Substitutions in a minibinder against Staphylococcus aureus UreF

The target was the urease accessory protein UreF from Staphylococcus aureus.

Target sequence: ETYMQRNVIHDEQTFIAWLKMFLTEQLTYSDGLAMRLVYDALENNDAQKVLKIDKLLFVQNLPKETRVGAKQMGTRMVKLALELYDSEWITWYHQQMKEKHAKLNPAICFTMLGHHLGVDIETIIDYYLYQNVS

Starting binder: MSKEDYTIIFMLAFLQDIAKYKKENGDNGKLSQEEIEEIRDKVHKKYPRLAEDDDDDDDDDDDDDDDDDDD

Modelled complex:
Amino acid sequence: ETYMQRNVIHDEQTFIAWLKMFLTEQLTYSDGLAMRLVYDALENNDAQKVLKIDKLLFVQNLPKETRVGAKQMGTRMVKLALELYDSEWITWYHQQMKEKHAKLNPAICFTMLGHHLGVDIETIIDYYLYQNVS
Amino acid sequence: MSKEDYTIIFMLAFLQDIAKYKKENGDNGKLSQEEIEEIRDKVHKKYPRLAEDDDDDDDDDDDDDDDDDDD
């Protein structure tokens, strides 16, 4: 439990570096972790947490071209999903992009659609990773 | 329809058919890989090719405009 704390943290610079790595690994370790956090936020109707996860996914995508590509795909997926489905969460997410509160990420949009369709989070993650991210 | 659009539509339709299958079987459980493949094949038949959507587009469109200021 505290093994990494004992071996790594002896000054402020090392602590800050460890904290960044820990947070990055927790959120970017896999899109699956982010999708689980989003799904839980949807279940609890916690829109602010969705926006926080959207921002963290955006700032953790490096290099810049990967960040732009994810935003472009997320935007396209949201628009296509709204042409095919009537989801209140995805409608809200699109509006948040228009208001500059969200960048739109394809994993978040896919999670919102799966949630709308009543699919369990493990299935949503499996198919997202199987079909698109590899 | 672009390759990207087709891929997205396929993903969304696949998710919908998975949801329908789970509802019809009354189970929140896991689909076997064989069931998944069967559903994927059915979705492929709904959205058959544009499989020849290759990038034979001319590249005369100036693609070096900076478009990073739309946000």
């Amino acid at each position: 439990e505290t093994y990494m704390q004992r071996n790594v943290i002896h000054d402020e610079q090392t602590f800050i570096a460890w904290l960044k790595m820990f947070l990055t690994e927790q959120l970017t370790y896999s899109d699956g972790l982010a999708m689980r956090l989003v799904y839980d936020a949807l279940e609890n109707n916690d829109a602010q947490k969705v926006l926080k996860i959207d921002k963290l996914l955006f700032v953790q995508n490096l290099p810049k071209e990967t960040r732009v590509g994810a935003k472009q795909m997320g935007t396209r997926m949201v628009k296509l999903a709204l042409e095919l489905y009537d989801s209140e969460w995805i409608t809200w997410y699109h509006q948040q992009m228009k208001e500059k509160h969200a960048k739109l990420n394809p994993a978040i949009c896919f999670t919102m659609l799966g949630h709308h369709l009543g699919v369990d989070i493990e299935t949503i993650i499996d198919y997202y990773l199987y079909q698109n991210v590899s | 329809m672009s390759k990207e659009d087709y891929t997205i539509i396929f993903m969304l339709a696949f998710l919908q058919d998975i949801a329908k299958y789970k509802k019809e079987n009354g189970d929140n459980g896991k689909l076997s890989q064989e069931e998944i493949e069967e559903i994927r094949d059915k979705v492929h038949k709904k959205y058959p090719r544009l499989a020849e959507d290759d990038d034979d587009d001319d590249d005369d469109d100036d693609d070096d405009d900076d478009d990073d200021d739309d946000d």

All structures and binding effects here were predicted, not measured, and may be mistaken.

Trial 1. With Q16R and D70E, predicted binding resembled that of the incumbent, the best design so far, which remained the starting binder. In the binder's first helix, Arg16 still lay against target Tyr85 but lacked the hydrogen bond Gln16 had made. Loop residue 70 lost a faint contact with target Lys71.

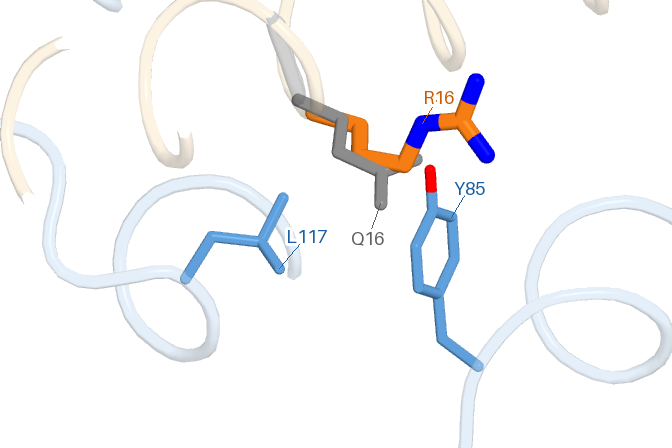
Q16R beside target Tyr85 and Leu117, with the old side chain gray, the new one orange and target residues blue. These views use one predicted model apiece and draw its polar contacts as dashes; only those that persist from model to model count as bonds in the text.

Trial 2. As for I18A with A19V, the binder was predicted to hold the target more loosely. These first-helix positions had rested on target Tyr127 and Leu117, respectively. The variant had no reliable pose, and neither substitution could be blamed alone.

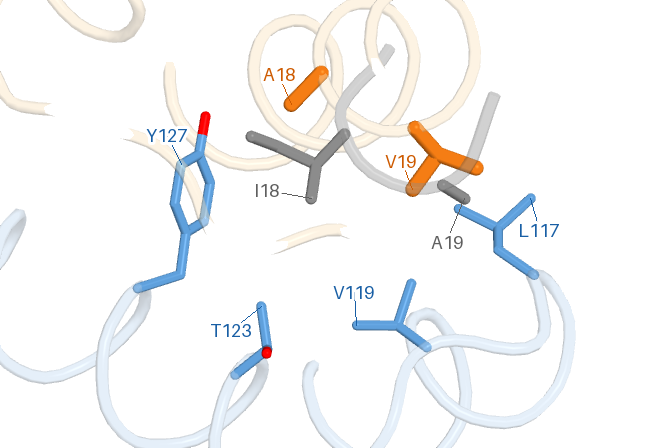
I18A and A19V with target Leu117, Val119, Thr123 and Tyr127.

Trial 3. The thing to know about L12V is that it weakened the predicted interaction. Leu12, in the first helix, had nestled against target Leu80, Ala81 and Leu113. No dependable pose emerged, but the shorter valine probably filled this hydrophobic patch less well, and its branching suits helices poorly.

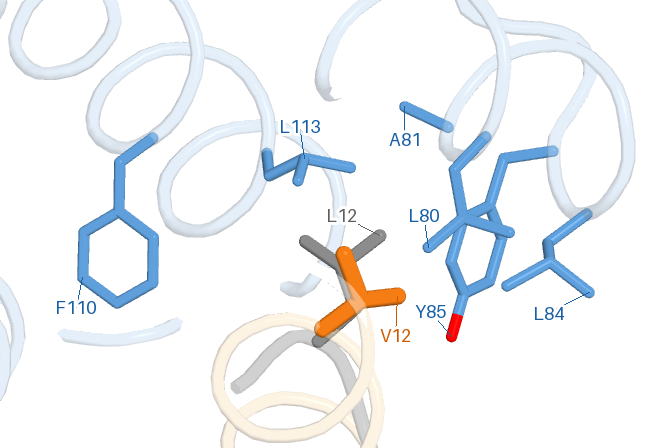
L12V amid target Leu80, Ala81, Leu84, Tyr85, Phe110 and Leu113.

Trial 4. Computed binding by the E4D variant was about level with the incumbent's, and it was not kept. Glu4, early in the first helix, had only grazed target Met73, so the shorter aspartate had little to lose.

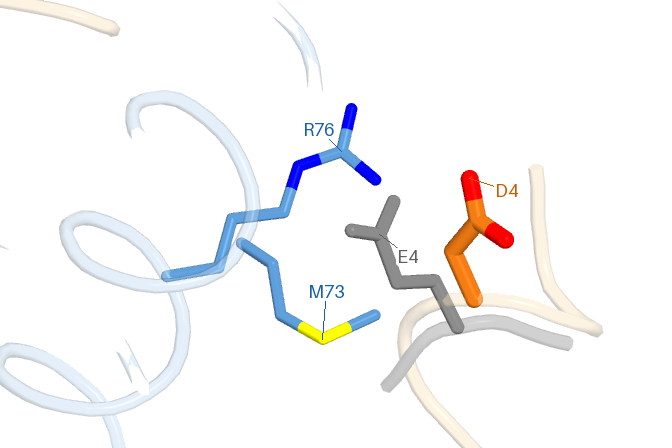
E4D near target Met73 and Arg76.

Trial 5. With Q16L, E37L and D68Y, the modelled binder gripped more loosely and its placement was uncertain. Leucine could not reproduce Gln16's hydrogen bond to target Tyr85, though Arg16 had managed without it. Second-helix Glu37 had merely brushed target Tyr130, and loop Asp68 had no lasting partner, so the contacts left the cause unclear.

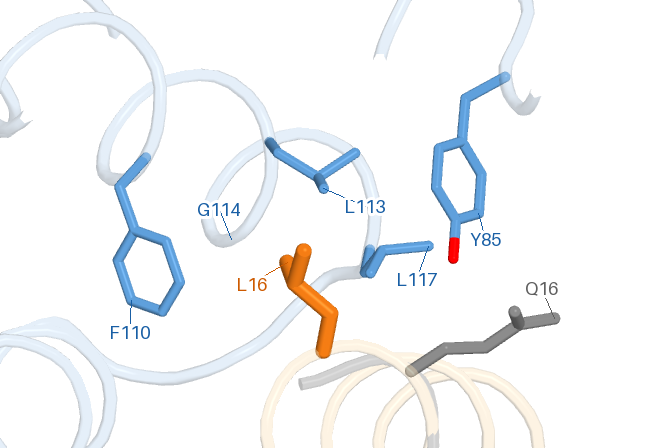
Q16L, laid onto the earlier design's pose, with target Tyr85, Phe110, Leu113 and Leu117.

Trial 6. Together, Q16M and K22R weakened the predicted interaction and gave no trustworthy pose. Methionine removed the polar group facing target Tyr85. Arginine kept the charge with which first-helix Lys22 had paired with target Asp120, but changed its geometry. Either could have mattered.

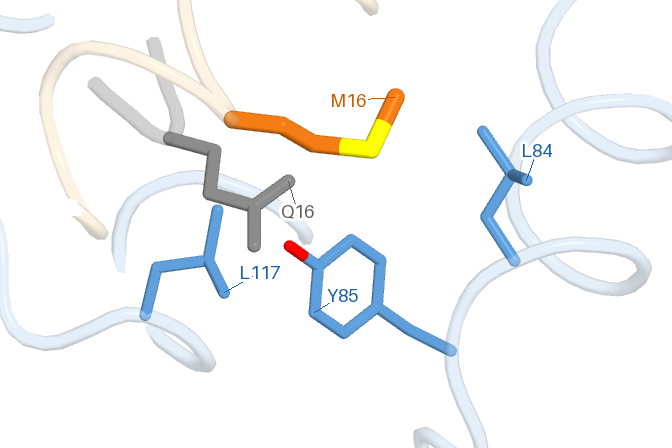
Q16M near target Leu84, Tyr85 and Leu117.

Trial 7. Predicted binding by the L15M, Q16R and K22M variant trailed the incumbent's, with no settled pose. First-helix Leu15 had sat against target Phe110, Leu113, Gly114 and Val119. Arg16 had been tolerated earlier, whereas uncharged Met22 could not form the salt bridge to target Asp120, one plausible cost.

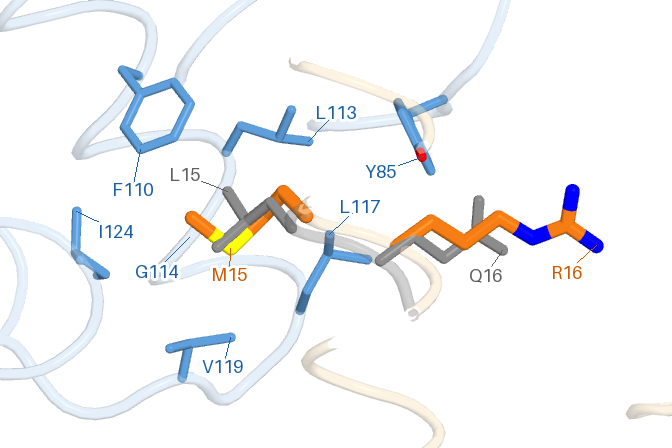
L15M and Q16R with target Tyr85, Phe110, Leu113, Gly114 and Val119.

Trial 8. With L15M alone, the binder was expected to hold much like the incumbent, which stayed. Flexible, hydrophobic methionine kept leucine's partners and also reached target Ile124. This pointed to K22M, or the combination, as the trouble in trial 7.

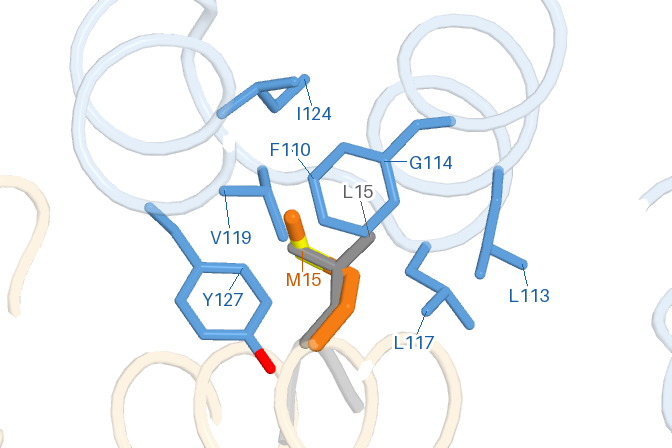
L15M among target Phe110, Leu113, Gly114, Val119 and Ile124.

Trial 9. The point about Q16E is that it strengthened the predicted interaction, and it entered the incumbent. Like glutamine, Glu16 lay against target Tyr85 and hydrogen-bonded to it. The unchanged contacts did not explain the gain, though a carboxylate may accept the tyrosine's hydrogen bond more strongly.

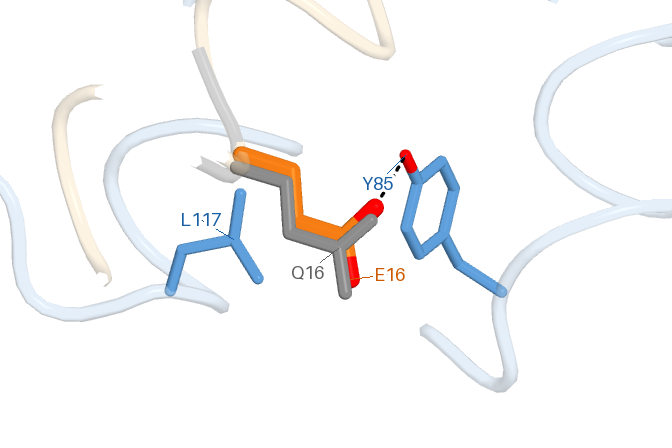
Q16E beside target Tyr85 and Leu117.

Trial 10. Computed binding with M11R, K30P and D56G surpassed the incumbent's, and all three were carried forward. First-helix Met11 had touched target Met73, Met77, Phe110, Tyr128 and Gln131. Arg11 kept the last two and hydrogen-bonded to the backbone of Tyr128. The pose shifted, bringing binder Ile9 onto target Leu84. Neither loop substitution made steady contact, so Arg11 was the likeliest contributor, though it was not isolated.

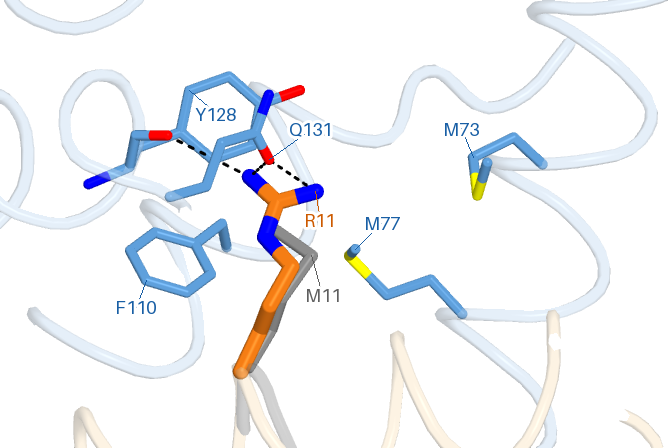
M11R with target Met73, Met77, Phe110, Tyr128 and Gln131.

Trial 11. As for A13F, D63W and D67Q, the predicted hold was looser. First-helix Phe13 gained contact with target Leu84 and Tyr85, and Trp63 in the acidic tail met target Gln72. However, Gln67 lost faint contacts with target lysines, and second-helix Ile36 left target Tyr127. The added bulk may have displaced the binder.

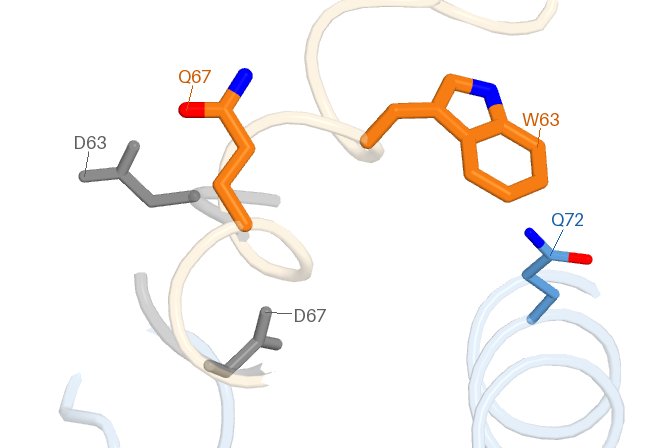
D63W and D67Q near target Gln72, with the old binder laid onto the new pose.

Trial 12. The combination of A13G, D27E and D67E weakened the modelled interaction. Gly13, like alanine, scarcely met target Tyr85, while the loop glutamates lost marginal contacts. Binder Lys22 gained a salt bridge to target Asp120, but Ile9 left target Leu84. Glycine may have destabilized the first helix.

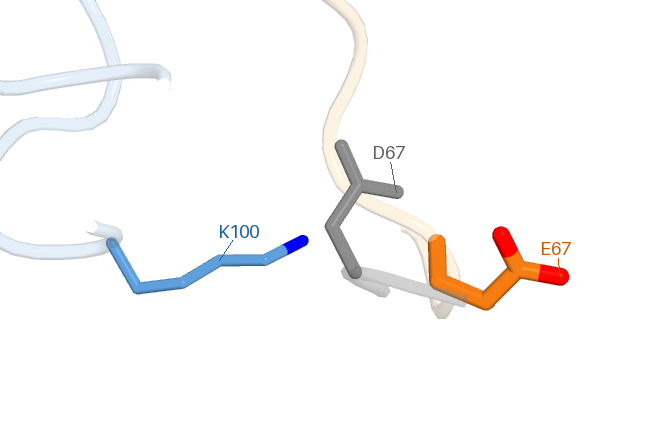
D67E near target Lys100, with the old binder laid onto the new pose.

Trial 13. Predicted binding by the D5G, R11I and D27N variant fell far behind the incumbent's, with no credible pose. Glycine removed first-helix Asp5's salt bridge to target Arg76 and its packing on Leu80. Isoleucine could not make Arg11's hydrogen bond to target Tyr128. These losses probably outweighed the change at peripheral loop position 27.

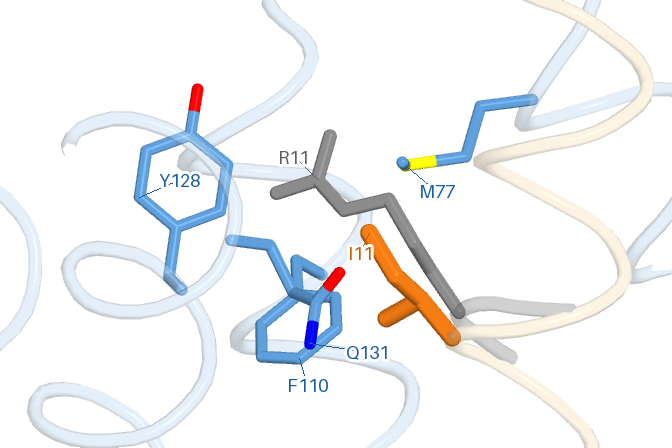
R11I with target Met77, Phe110, Tyr128 and Gln131.

Trial 14. With E16K, D63K and D66N, the binder was predicted to attach more loosely. Lys16 stayed against target Tyr85 but lost the hydrogen bond and the contact with target Leu117. In the tail, Lys63 had no steady partner and Asn66 met target Lys71. The result fitted a preference for glutamate at 16, although tail charge changed too.

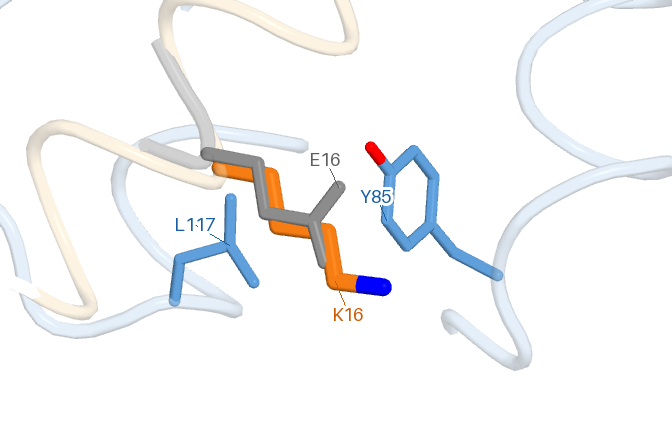
E16K beside target Tyr85 and Leu117.

Trial 15. Taken together, T7N and I18A strengthened the predicted interaction, and both were kept. In the first helix, Asn7 reached target Val133, where threonine had no stable partner, while Ala18 gave up target Tyr127. The binder resettled, with Arg11 on target Tyr127 and Ala19 on Leu117. Alanine at 18 was therefore acceptable here, casting suspicion on A19V in trial 2, although the background differed.

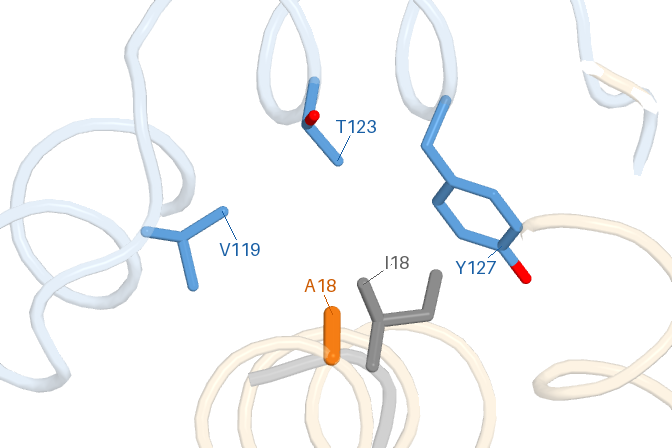
I18A near target Val119, Thr123 and Tyr127.

Trial 16. Computed binding with E4R, F10M and R11D exceeded the incumbent's, and all three first-helix substitutions were retained. Asp11 exchanged the hydrogen bond to target Tyr128 for bonds to Tyr127 and Gln131, and touched Phe110. Arg4 lay against target Met73 and Arg76, despite the like charge of the latter. Position 10 remained marginal, and binder Ile36 returned to target Tyr127.

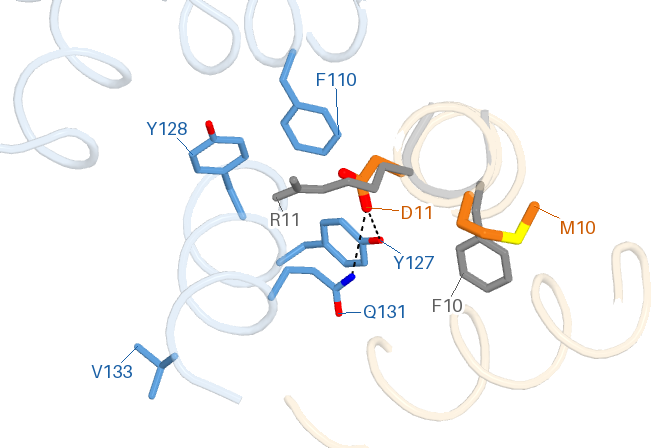
R11D and F10M with target Phe110, Tyr127, Tyr128, Gln131 and Val133.

Trial 17. The thing to know about D11R is that it weakened the predicted interaction. Arginine still touched target Phe110 and Tyr127, and added Tyr128, but made neither of aspartate's hydrogen bonds. Binder Arg40 also lost its bond to target Gln131. This lone reversal showed that Asp11 mattered in this background, probably through those polar contacts.

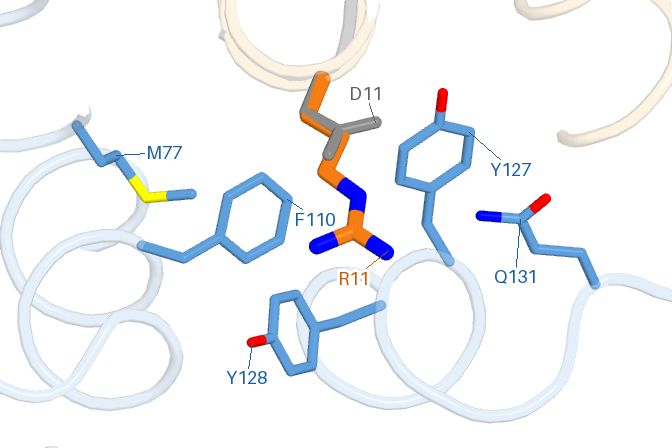
D11R with target Met77, Phe110, Tyr127, Tyr128 and Gln131.

The best design was that of trial 16, carrying E4R, T7N, F10M, M11D, Q16E, I18A, K30P and D56G. It was predicted to bind far better than the starting binder, with a confidently modelled interface.

Final binder: MSKRDYNIIMDLAFLEDAAKYKKENGDNGPLSQEEIEEIRDKVHKKYPRLAEDDDGDDDDDDDDDDDDDDD

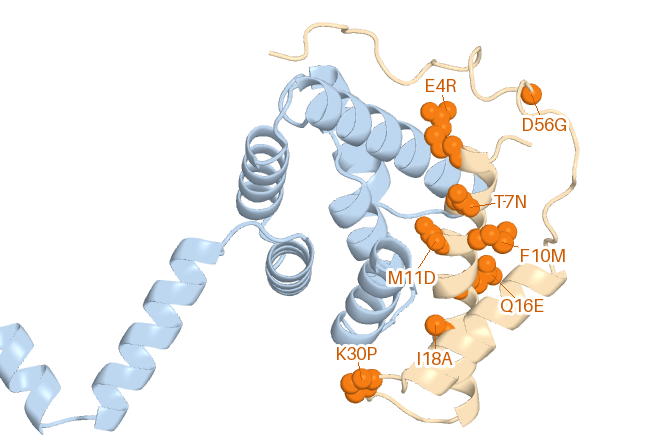
The final complex, with the target pale blue, the binder pale orange and side chains that differ from the start as orange spheres.

The predictions favored a first helix with a hydrophobic face: Ile8 on target Met73, Met77 and Leu80, Leu12 on Leu80, Ala81 and Leu113, and leucine or methionine at 15 on Phe110, Leu113 and Gly114. Around that face they favored hydrogen-bond acceptors, with Asp11 meeting target Tyr127 and Gln131, and Glu16 meeting Tyr85. Binder Asp5 and Lys22 formed salt bridges to target Arg76 and Asp120, though neither was tested alone. From the second helix, Ile36 and Arg40 covered target Tyr127, while tail residues Asp63 and Asp67 paired with target Lys79 and Lys100.

The clearest things to avoid were valine at binder position 12 and, in the final background, arginine at 11. On evidence from combined substitutions only, the predictions also argued against replacing Ala13 or Ala19, putting leucine, methionine or lysine at 16, and removing the charges at 5 and 22.